# Shaping a nanobody against an Asgard exosome protein

The target is an exosome protein from the Asgard group of archaea, possibly a single domain of it. The site spans several strands and nearby loops, and mixes aromatic, aliphatic and charged side chains.

Target sequence: MPFIRKIEARAYAYTTEVPERVQSALLQLFPEDVYEELELEVEETESHLGLTIVVFEVALENKKACSKTIDYLLSRLSEGDRYYLRSTLERRIDERCRIYFRFDKQAAYLESIEVAQGPDLINFQLHLIEYPRCEQEDAVAFLTERIDALEAAEDVD

Starting nanobody: QVQLQESGGGLVQPGGSLRLSCAASGLGNGLNVMSWYRQAPGKERELVATTLNIAGITQYADSVKGRFTISRDNAKNTVSLQMNSLKPEDTAVYYCNLKDFEDFDENEYWGQGTQVTVSS

A model of the two together, with the target as the first chain:
């Protein structure tokens, strides 16, 4: 079975945005009990005529914290967004067994986790690992089984 | 693969107007910045105007403020530069530039350029 070795997320703050809002939106994707495990990096891009983009990056490499984070994230998504992610999952996996998600940045700032509908988004990536090799089918099964288990538990309640 | 195609250059008299257009193909769905640069003979390439695909954000070089207007059609992935009150010093090759922020990568692309000549 594969496991999550690393989670990375990246968001951009434009000149007209308060950087702390964008950082808050990025952190919304993570449960508070993993915050001490997060590695945050902030970088300003070169100014284009006073138009500066600030890049916020977060990385999480603790196996248990990564597992908590994906379960938290899936539990915060709507049934519609879970269905959408499940139905598109094969297109979100690269040759290195990384799974790509895009979340709505403004929704995240307002404490709602939603799949992005436009370019104002947060990039979110799971790095899966499995020996001797992580195949796309295993990555699909990994996430599908977690979604199915979550929805089965919700139906009982 | 992203490709940029400029059009609209030409010869115009001082005080005249031109409208440049840049069509982008192969774009992803993430944040991108489209810009116009220009390069006069013997000079370094300089940034003229820039715009994001979000919120209508635009910026201009001081030398063109009030005369040039950048606009963007996100549905057609095109950017235009309306150049009014043209001066001989605006003579240059104008280049379309795109930086995209696709997933966890940042890529930069250039068009082939279009010549603008302002002379009497």
């Amino acid at each position: 079975m594969p496991f999550i070795r690393k989670i990375e997320a990246r968001a951009y703050a434009y000149t007209t945005e308060v950087p702390e809002r964008v950082q808050s939106a990025l952190l919304q994707l993570f449960p508070e009990d993993v915050y001490e495990e997060l590695e945050l990096e902030v970088e300003e891009t070169e100014s284009h005529l006073g138009l500066t983009i600030v890049v916020f990056e977060v990385a999480l490499e603790n196996k248990k914290a990564c597992s908590k984070t994906i379960d938290y994230l899936l539990s915060r998504l709507s049934e519609g967004d879970r269905y959408y992610l499940r139905s598109t999952l094969e297109r979100r996996i690269d040759e290195r067994c990384r799974i790509y998600f895009r979340f709505d940045k403004q929704a995240a700032y307002l404490e709602s986790i939603e799949v992005a509908q436009g370019p104002d988004l947060i990039n979110f990536q799971l790095h899966l690992i499995e020996y001797p090799r992580c195949e796309q089918e295993d990555a699909v099964a990994f996430l599908t089984e977690r979604i199915d288990a979550l929805e089965a538990a919700e139906d009982v309640d | 693969q992203v490709q940029l195609q400029e059009s609209g250059g030409g010869l115009v008299q001082p005080g005249g107007s031109l409208r440049l257009s840049c069509a982008a193909s192969g774009l992803g769905n993430g944040l991108n910045v489209m810009s116009w640069y220009r390069q006069a003979p013997g000079k370094e390439r300089e940034l003229v105007a820039t715009t994001l695909n979000i919120a209508g954000i635009t910026q201009y070089a001081d030398s063109v403020k009030g005369r040039f207007t950048i606009s963007r059609d996100n549905a057609k992935n095109t950017v235009s530069l309306q150049m009014n009150s043209l001066k001989p010093e605006d003579t240059a090759v104008y280049y379309c530039n795109l930086k995209d922020f696709e997933d966890f990568d940042e890529n930069e692309y250039w068009g082939q350029g279009t010549q603008v000549t302002v002379s009497s």

Residues are numbered sequentially along each chain, not by an antibody scheme. All structures here are computed, and every gain, loss or tie is an estimate rather than a measurement. Each mutant is compared with the baseline, the best design so far.

## Contacts across the three CDR loops

Mutant 1 changes Asn53 to Gln and Glu106 to Gln. Binder Asn53 rests against target Pro119, and Glu106 forms a salt bridge with target Arg10. Is it better, worse or a tie?

Result: Far worse, by prediction. The mutant has no reliable bound position. Neutralizing Glu106 removes a charge pairing, but the longer side chain at 53 could also be responsible.

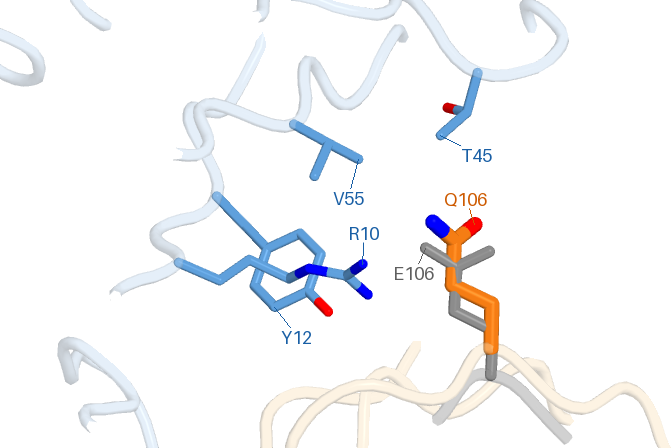
Glu106 to Gln, with the old side chain gray, the new one orange, and target Arg10, Tyr12, Thr45 and Val55 blue. In every panel, a dashed line is a polar contact in that particular model; a bond that most other predictions lack is treated as absent in the text.

Mutant 2 changes Leu31 to Glu in CDR1, where the leucine lies against target Tyr12 and Tyr14. Would binding suffer?

Result: Yes, predicted binding suffers greatly. No convincing complex emerges, probably because burying a carboxylate against these aromatic rings is costly.

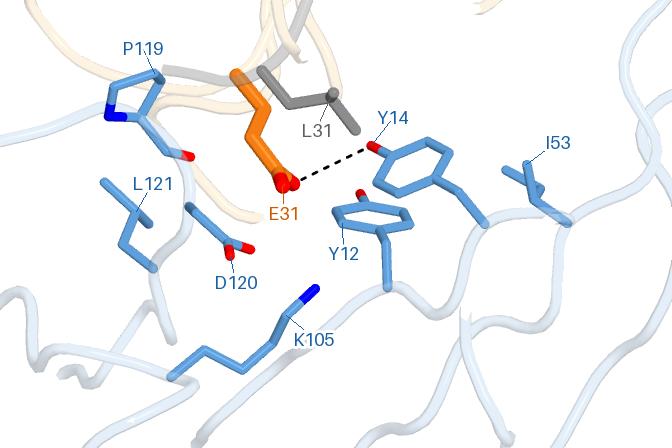
Leu31 to Glu, near target Tyr12, Tyr14 and Asp120.

Mutant 3 combines Gly30 to Trp with Phe104 to Tyr. Binder Gly30 grazes target Pro119 and Leu121, while Phe104 nestles among target Glu8, Ala9, Arg10, Tyr100, Asn123, Phe124 and Gln125. Does the pair disrupt association?

Result: Yes, modelled association is severely disrupted, and the binder's placement becomes uncertain. Either the bulky indole or the added hydroxyl may lack room.

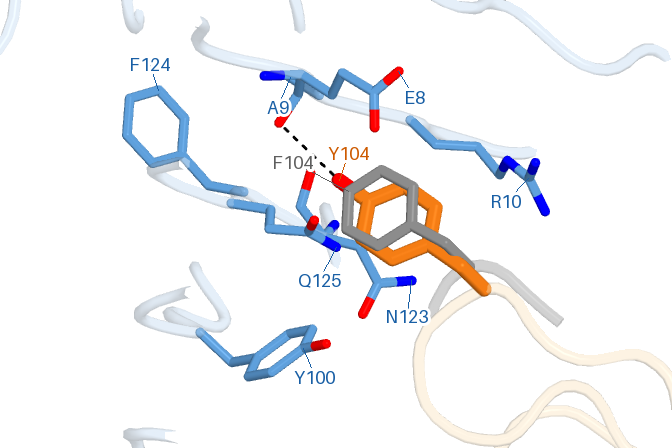
Phe104 to Tyr, among target Glu8, Arg10, Tyr100 and Gln125.

Mutant 4 changes only Gly30 to Glu, at that light contact with target Pro119 and Leu121. Better, worse or a tie?

Result: Worse, in the prediction. Binder Glu30 forms a salt bridge with target Arg102, and binder Asn29 meets target Gly118, but binder Glu102 loses its own bridge to that arginine. The new acid seems to displace an existing partner.

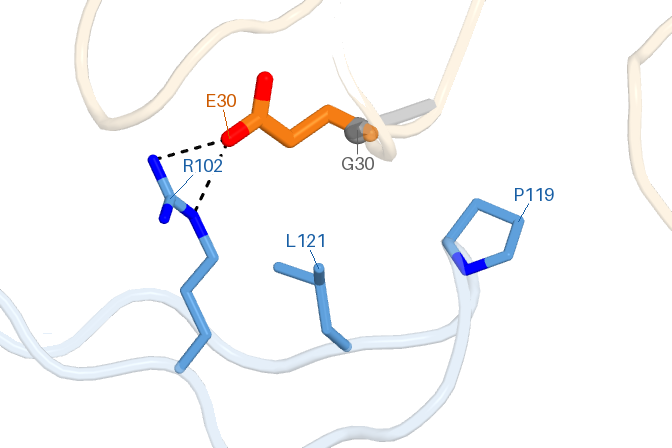
Gly30 to Glu, with target Arg102, Pro119 and Leu121.

Mutant 5 pairs Ile57 to Leu with Phe101 to Trp. Binder Ile57 touches target Thr16, and Phe101 lies against target Tyr12 and Ile53. Would binding suffer?

Result: No, it is expected to hold about steady, and the baseline stays. Leu57 keeps target Thr16 and adds Leu51. Trp101 meets the same partners as phenylalanine, suggesting that a larger ring fits here.

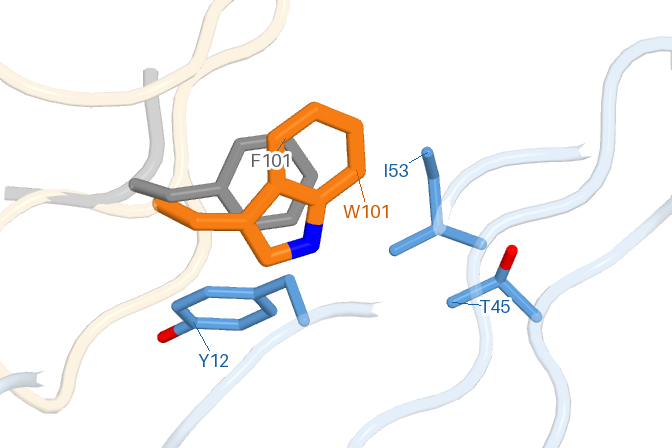
Phe101 to Trp, beside target Tyr12, Thr45 and Ile53.

## CDR3 and the CDR2 flank

Mutant 6 makes Glu102 to Trp and Phe104 to Tyr. Binder Glu102 pairs with target Arg102, and Phe104 sits on the strands bearing target Arg10 and Asn123. Is association disrupted?

Result: Yes, predicted association is much poorer, with no dependable binding geometry. Both mutants containing Tyr104 fare badly, which casts suspicion on its hydroxyl, although neither isolates it.

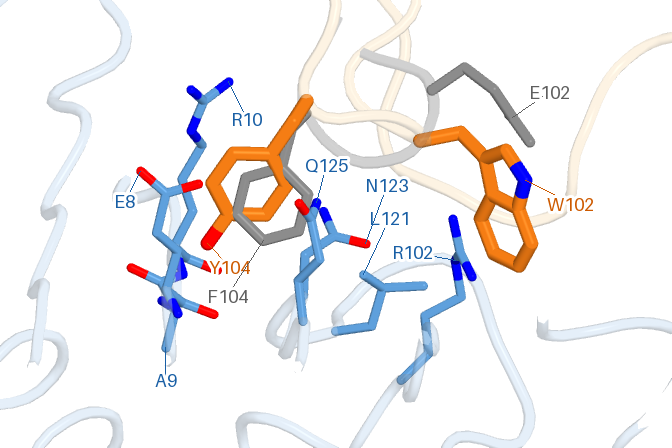
Phe104 to Tyr and Glu102 to Trp, with target Arg10, Arg102 and Asn123.

Mutant 7 changes Glu106 to Pro, replacing the binder's salt-bridge partner for target Arg10. Which label fits: better, worse or tie?

Result: Far worse, as computed. No trustworthy complex is found. Proline both removes the charge and restricts the backbone. Since Gln106 also appears in a much poorer mutant, the lost charge is a plausible common cause.

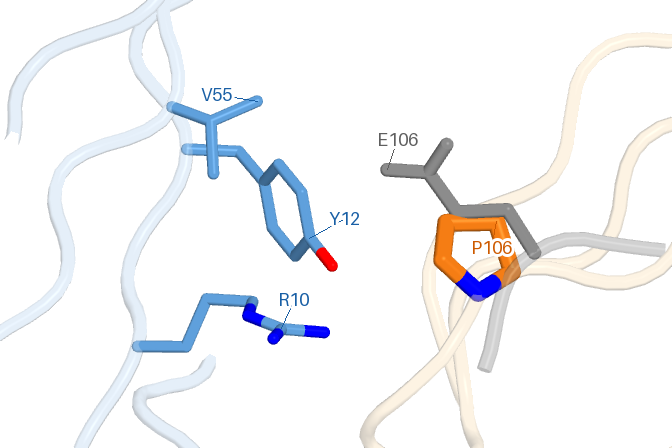
Glu106 to Pro, near target Arg10, Tyr12 and Val55.

Mutant 8 makes Ile57 to Leu alone, at the CDR2 contact with target Thr16. Would binding suffer?

Result: No, predicted binding is about the same, and the starting design remains the baseline. Leu57 touches target Tyr14 as well as Thr16, and binder Gln59 gains target Leu51. Either aliphatic isomer apparently serves.

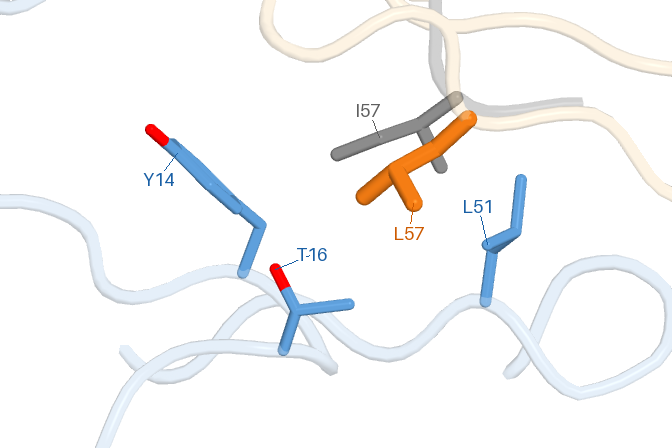
Ile57 to Leu, with target Tyr14, Thr16 and Leu51.

Mutant 9 combines Lys99 to Ile with Phe101 to Tyr. Binder Lys99 only brushes target His48, while Phe101 contacts target Tyr12 and Ile53. Do these replacements disrupt association?

Result: No, association is predicted to improve, and both enter the baseline. Each new side chain keeps its predecessor's partners, so the contacts do not explain the gain. Binder Glu102 loses its bridge to target Arg102, which suggests that this pairing is dispensable.

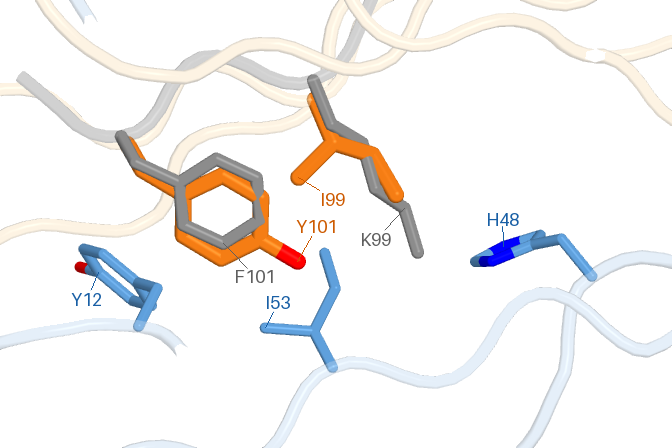
Phe101 to Tyr and Lys99 to Ile, with target Tyr12, His48 and Ile53.

## Around the target's Pro119 loop

Mutant 10 changes Asn29 to Arg and Ile54 to Val. Binder Asn29 skims target Arg102, Gly118, Pro119 and Leu121, while Ile54 presses against target Tyr14, Pro119 and Asp120. Better, worse or a tie?

Result: Better, by prediction, and both replacements carry forward. Arg29 only skims the same loop, and Val54 retains the isoleucine's partners. The smaller valine may fit more comfortably, but neither replacement can be credited alone.

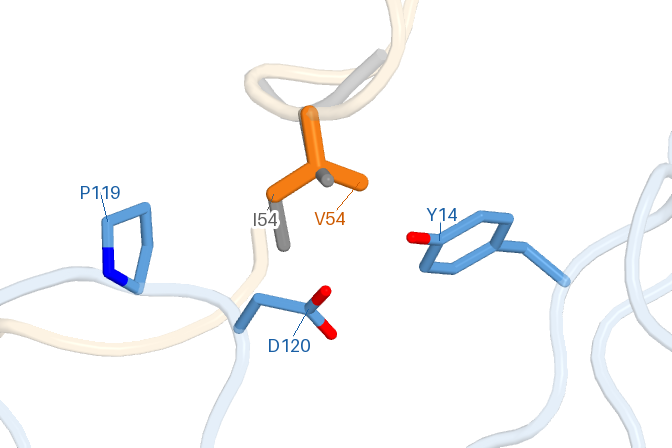
Ile54 to Val, against target Tyr14, Pro119 and Asp120.

Mutant 11 makes Val54 to Ile and Asp105 to Pro. Binder Val54 contacts target Tyr14, Pro119 and Asp120, while Asp105 scarcely reaches target Arg10. Would binding suffer?

Result: Yes, computed binding suffers badly. Ile54 keeps the same partners, and Pro105 makes no lasting contact. Binder Tyr101 and Glu102 gain backbone hydrogen bonds, but binder Asp103 loses target Tyr100 and Arg102, and Ile57 leaves target Thr16. Because earlier baselines tolerate Ile54, proline reshaping CDR3 is the likelier cause.

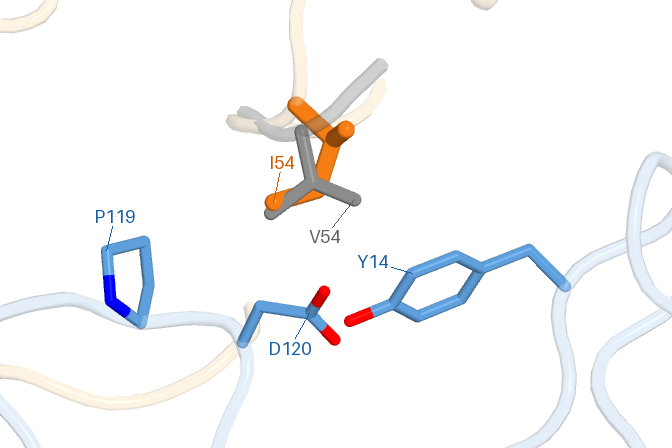
Val54 to Ile, against target Tyr14, Pro119 and Asp120.

Mutant 12 changes Asn53 to Asp, where the binder's amide rests on target Pro119. Does this disrupt association?

Result: Yes, the predicted disruption is large, and the binder cannot be placed reliably. Aspartate has nearly the same shape, so the added charge or the lost hydrogen-bond donor probably matters.

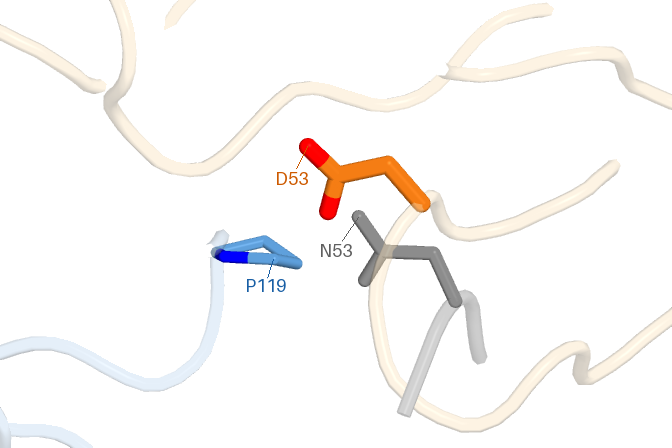
Asn53 to Asp, beside target Pro119.

Mutant 13 pairs Asn53 to Val with Phe104 to Gln. The asparagine touches target Pro119, and the phenylalanine spans target Glu8 through Arg10 and Asn123 through Gln125. Better, worse or a tie?

Result: Far worse, in the prediction, with no credible bound arrangement. Losing either the amide at 53 or the broad ring at 104 could account for it.

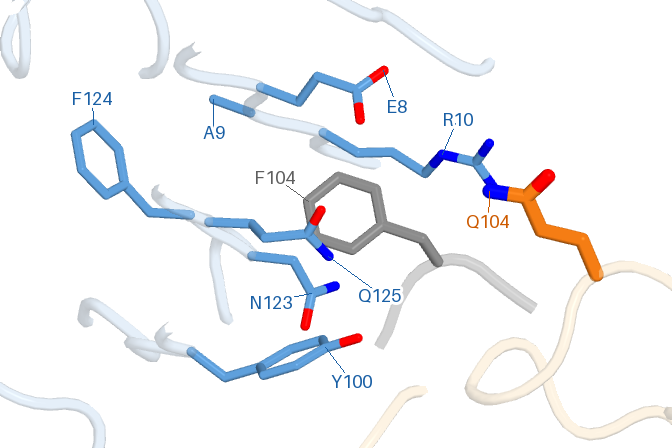
Phe104 to Gln, overlaid on the earlier design's pose, with target Glu8, Arg10, Asn123 and Gln125.

## The target's Tyr12 patch and its surroundings

Mutant 14 changes Tyr101 to Leu, where the binder's ring lies against target Tyr12 and Ile53. Would binding suffer?

Result: Yes, binding is expected to weaken. Leu101 keeps target Tyr12, but both it and binder Leu31 lose target Ile53. Framework Leu47 also shifts from target His48 and Leu49 to Gly50. An aromatic ring seems to span this patch better than leucine can.

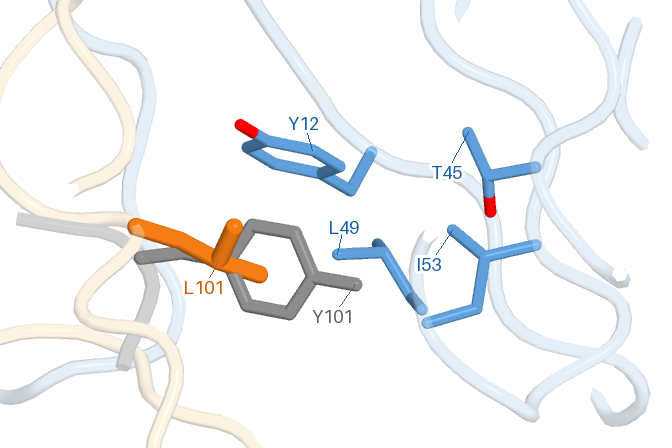
Tyr101 to Leu, with target Tyr12, Thr45, Leu49 and Ile53.

Mutant 15 combines Tyr101 to Asn with Phe104 to Leu. The first ring contacts target Tyr12 and Ile53, and the second covers the strands around target Arg10 and Asn123. Is association disrupted?

Result: Yes, modelled association deteriorates sharply, and no well-defined complex emerges. Removing both rings probably strips CDR3 of much of its packing surface, though their separate shares are unknown.

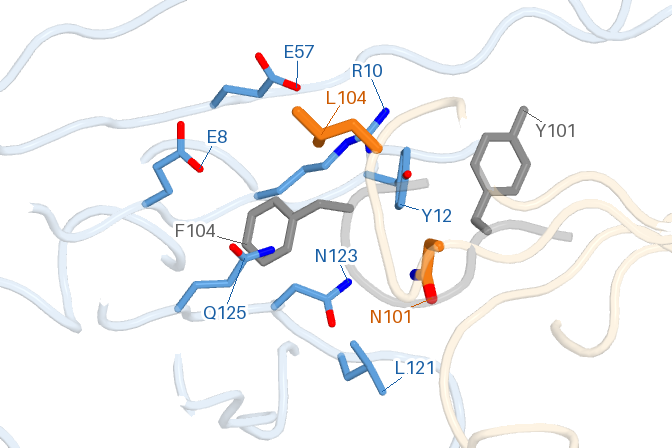
Phe104 to Leu and Tyr101 to Asn, with target Arg10, Tyr12 and Asn123.

Mutant 16 changes Leu31 to Pro. In the current baseline, this leucine touches target Tyr12 and Ile53. Is the replacement better, worse or a tie?

Result: Better, as computed, and it joins the baseline. Pro31 lies against target Tyr12 and Tyr14. Unlike glutamate, its compact nonpolar ring suits aromatic faces, and it may also steady CDR1.

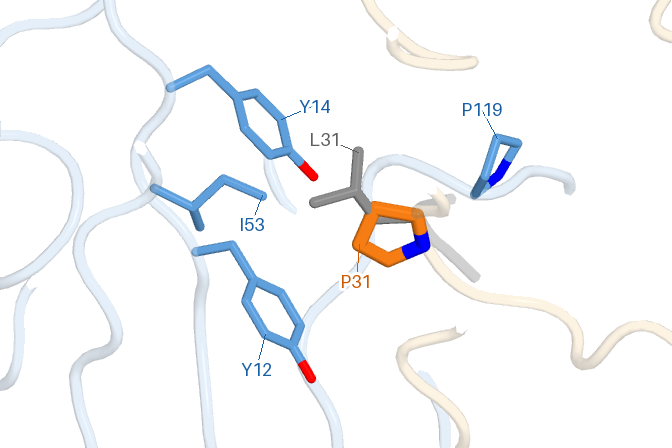
Leu31 to Pro, with target Tyr12, Tyr14, Ile53 and Pro119.

Mutant 17 makes Arg29 to Leu and Tyr101 to Phe. Binder Arg29 now touches target Arg102, close to its positive charge and that of target Arg92. Binder Tyr101 contacts target Tyr12 and Ile53. Would binding suffer?

Result: Yes, predicted binding declines. Leu29 meets target Arg102, Gly118 and Leu121, Phe101 adds target Thr45, and binder Glu102 regains its salt bridge. These contacts do not explain the decline. A useful hydroxyl at 101 would fit mutant 9 as well, but is never tested alone.

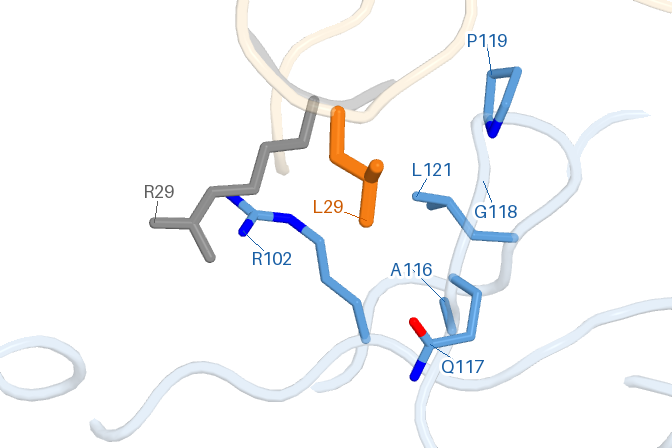
Arg29 to Leu, near target Arg102, Gly118, Pro119 and Leu121.

## The whole interface

The best design is mutant 16, which carries Asn29 to Arg, Leu31 to Pro, Ile54 to Val, Lys99 to Ile and Phe101 to Tyr. It is predicted to be far better than the start, with moderate confidence in its modelled interface.

Final sequence: QVQLQESGGGLVQPGGSLRLSCAASGLGRGPNVMSWYRQAPGKERELVATTLNVAGITQYADSVKGRFTISRDNAKNTVSLQMNSLKPEDTAVYYCNLIDYEDFDENEYWGQGTQVTVSS

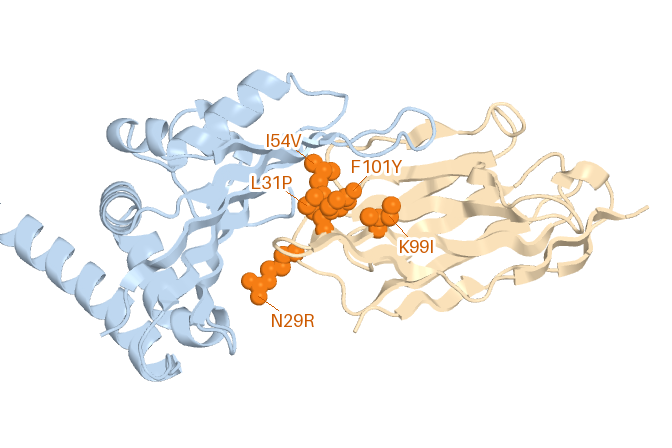
The final complex, with the target pale blue, the binder pale orange and side chains that differ from the start as orange spheres.

Against this target, the predictions favor a CDR3 that combines rings with acids. Binder position 101 prefers an aromatic residue against target Tyr12 and Ile53, with tyrosine in the best design. Binder Phe104 covers the neighboring strands, and every mutant replacing it fares far worse, although always alongside another replacement. Binder Asp103 and Glu106 supply negative partners for target Arg102 and Arg10, respectively.

Elsewhere, the predictions favor compact nonpolar side chains: proline at binder position 31 against target Tyr12 and Tyr14, valine at 54 beside target Pro119, and isoleucine or leucine at 57. Position 53 is best left as neutral asparagine. Binder Leu47, Thr50 and Gln59 cover the target loop from His48 to Leu51, though alternatives there are untested.

The predictions argue against adding acids at binder positions 30, 31 or 53, giving up either of those CDR3 rings, or placing proline at 106 and probably 105. They also show that a new salt bridge or hydrogen bond is no guarantee of improvement, especially when an existing contact is lost with it.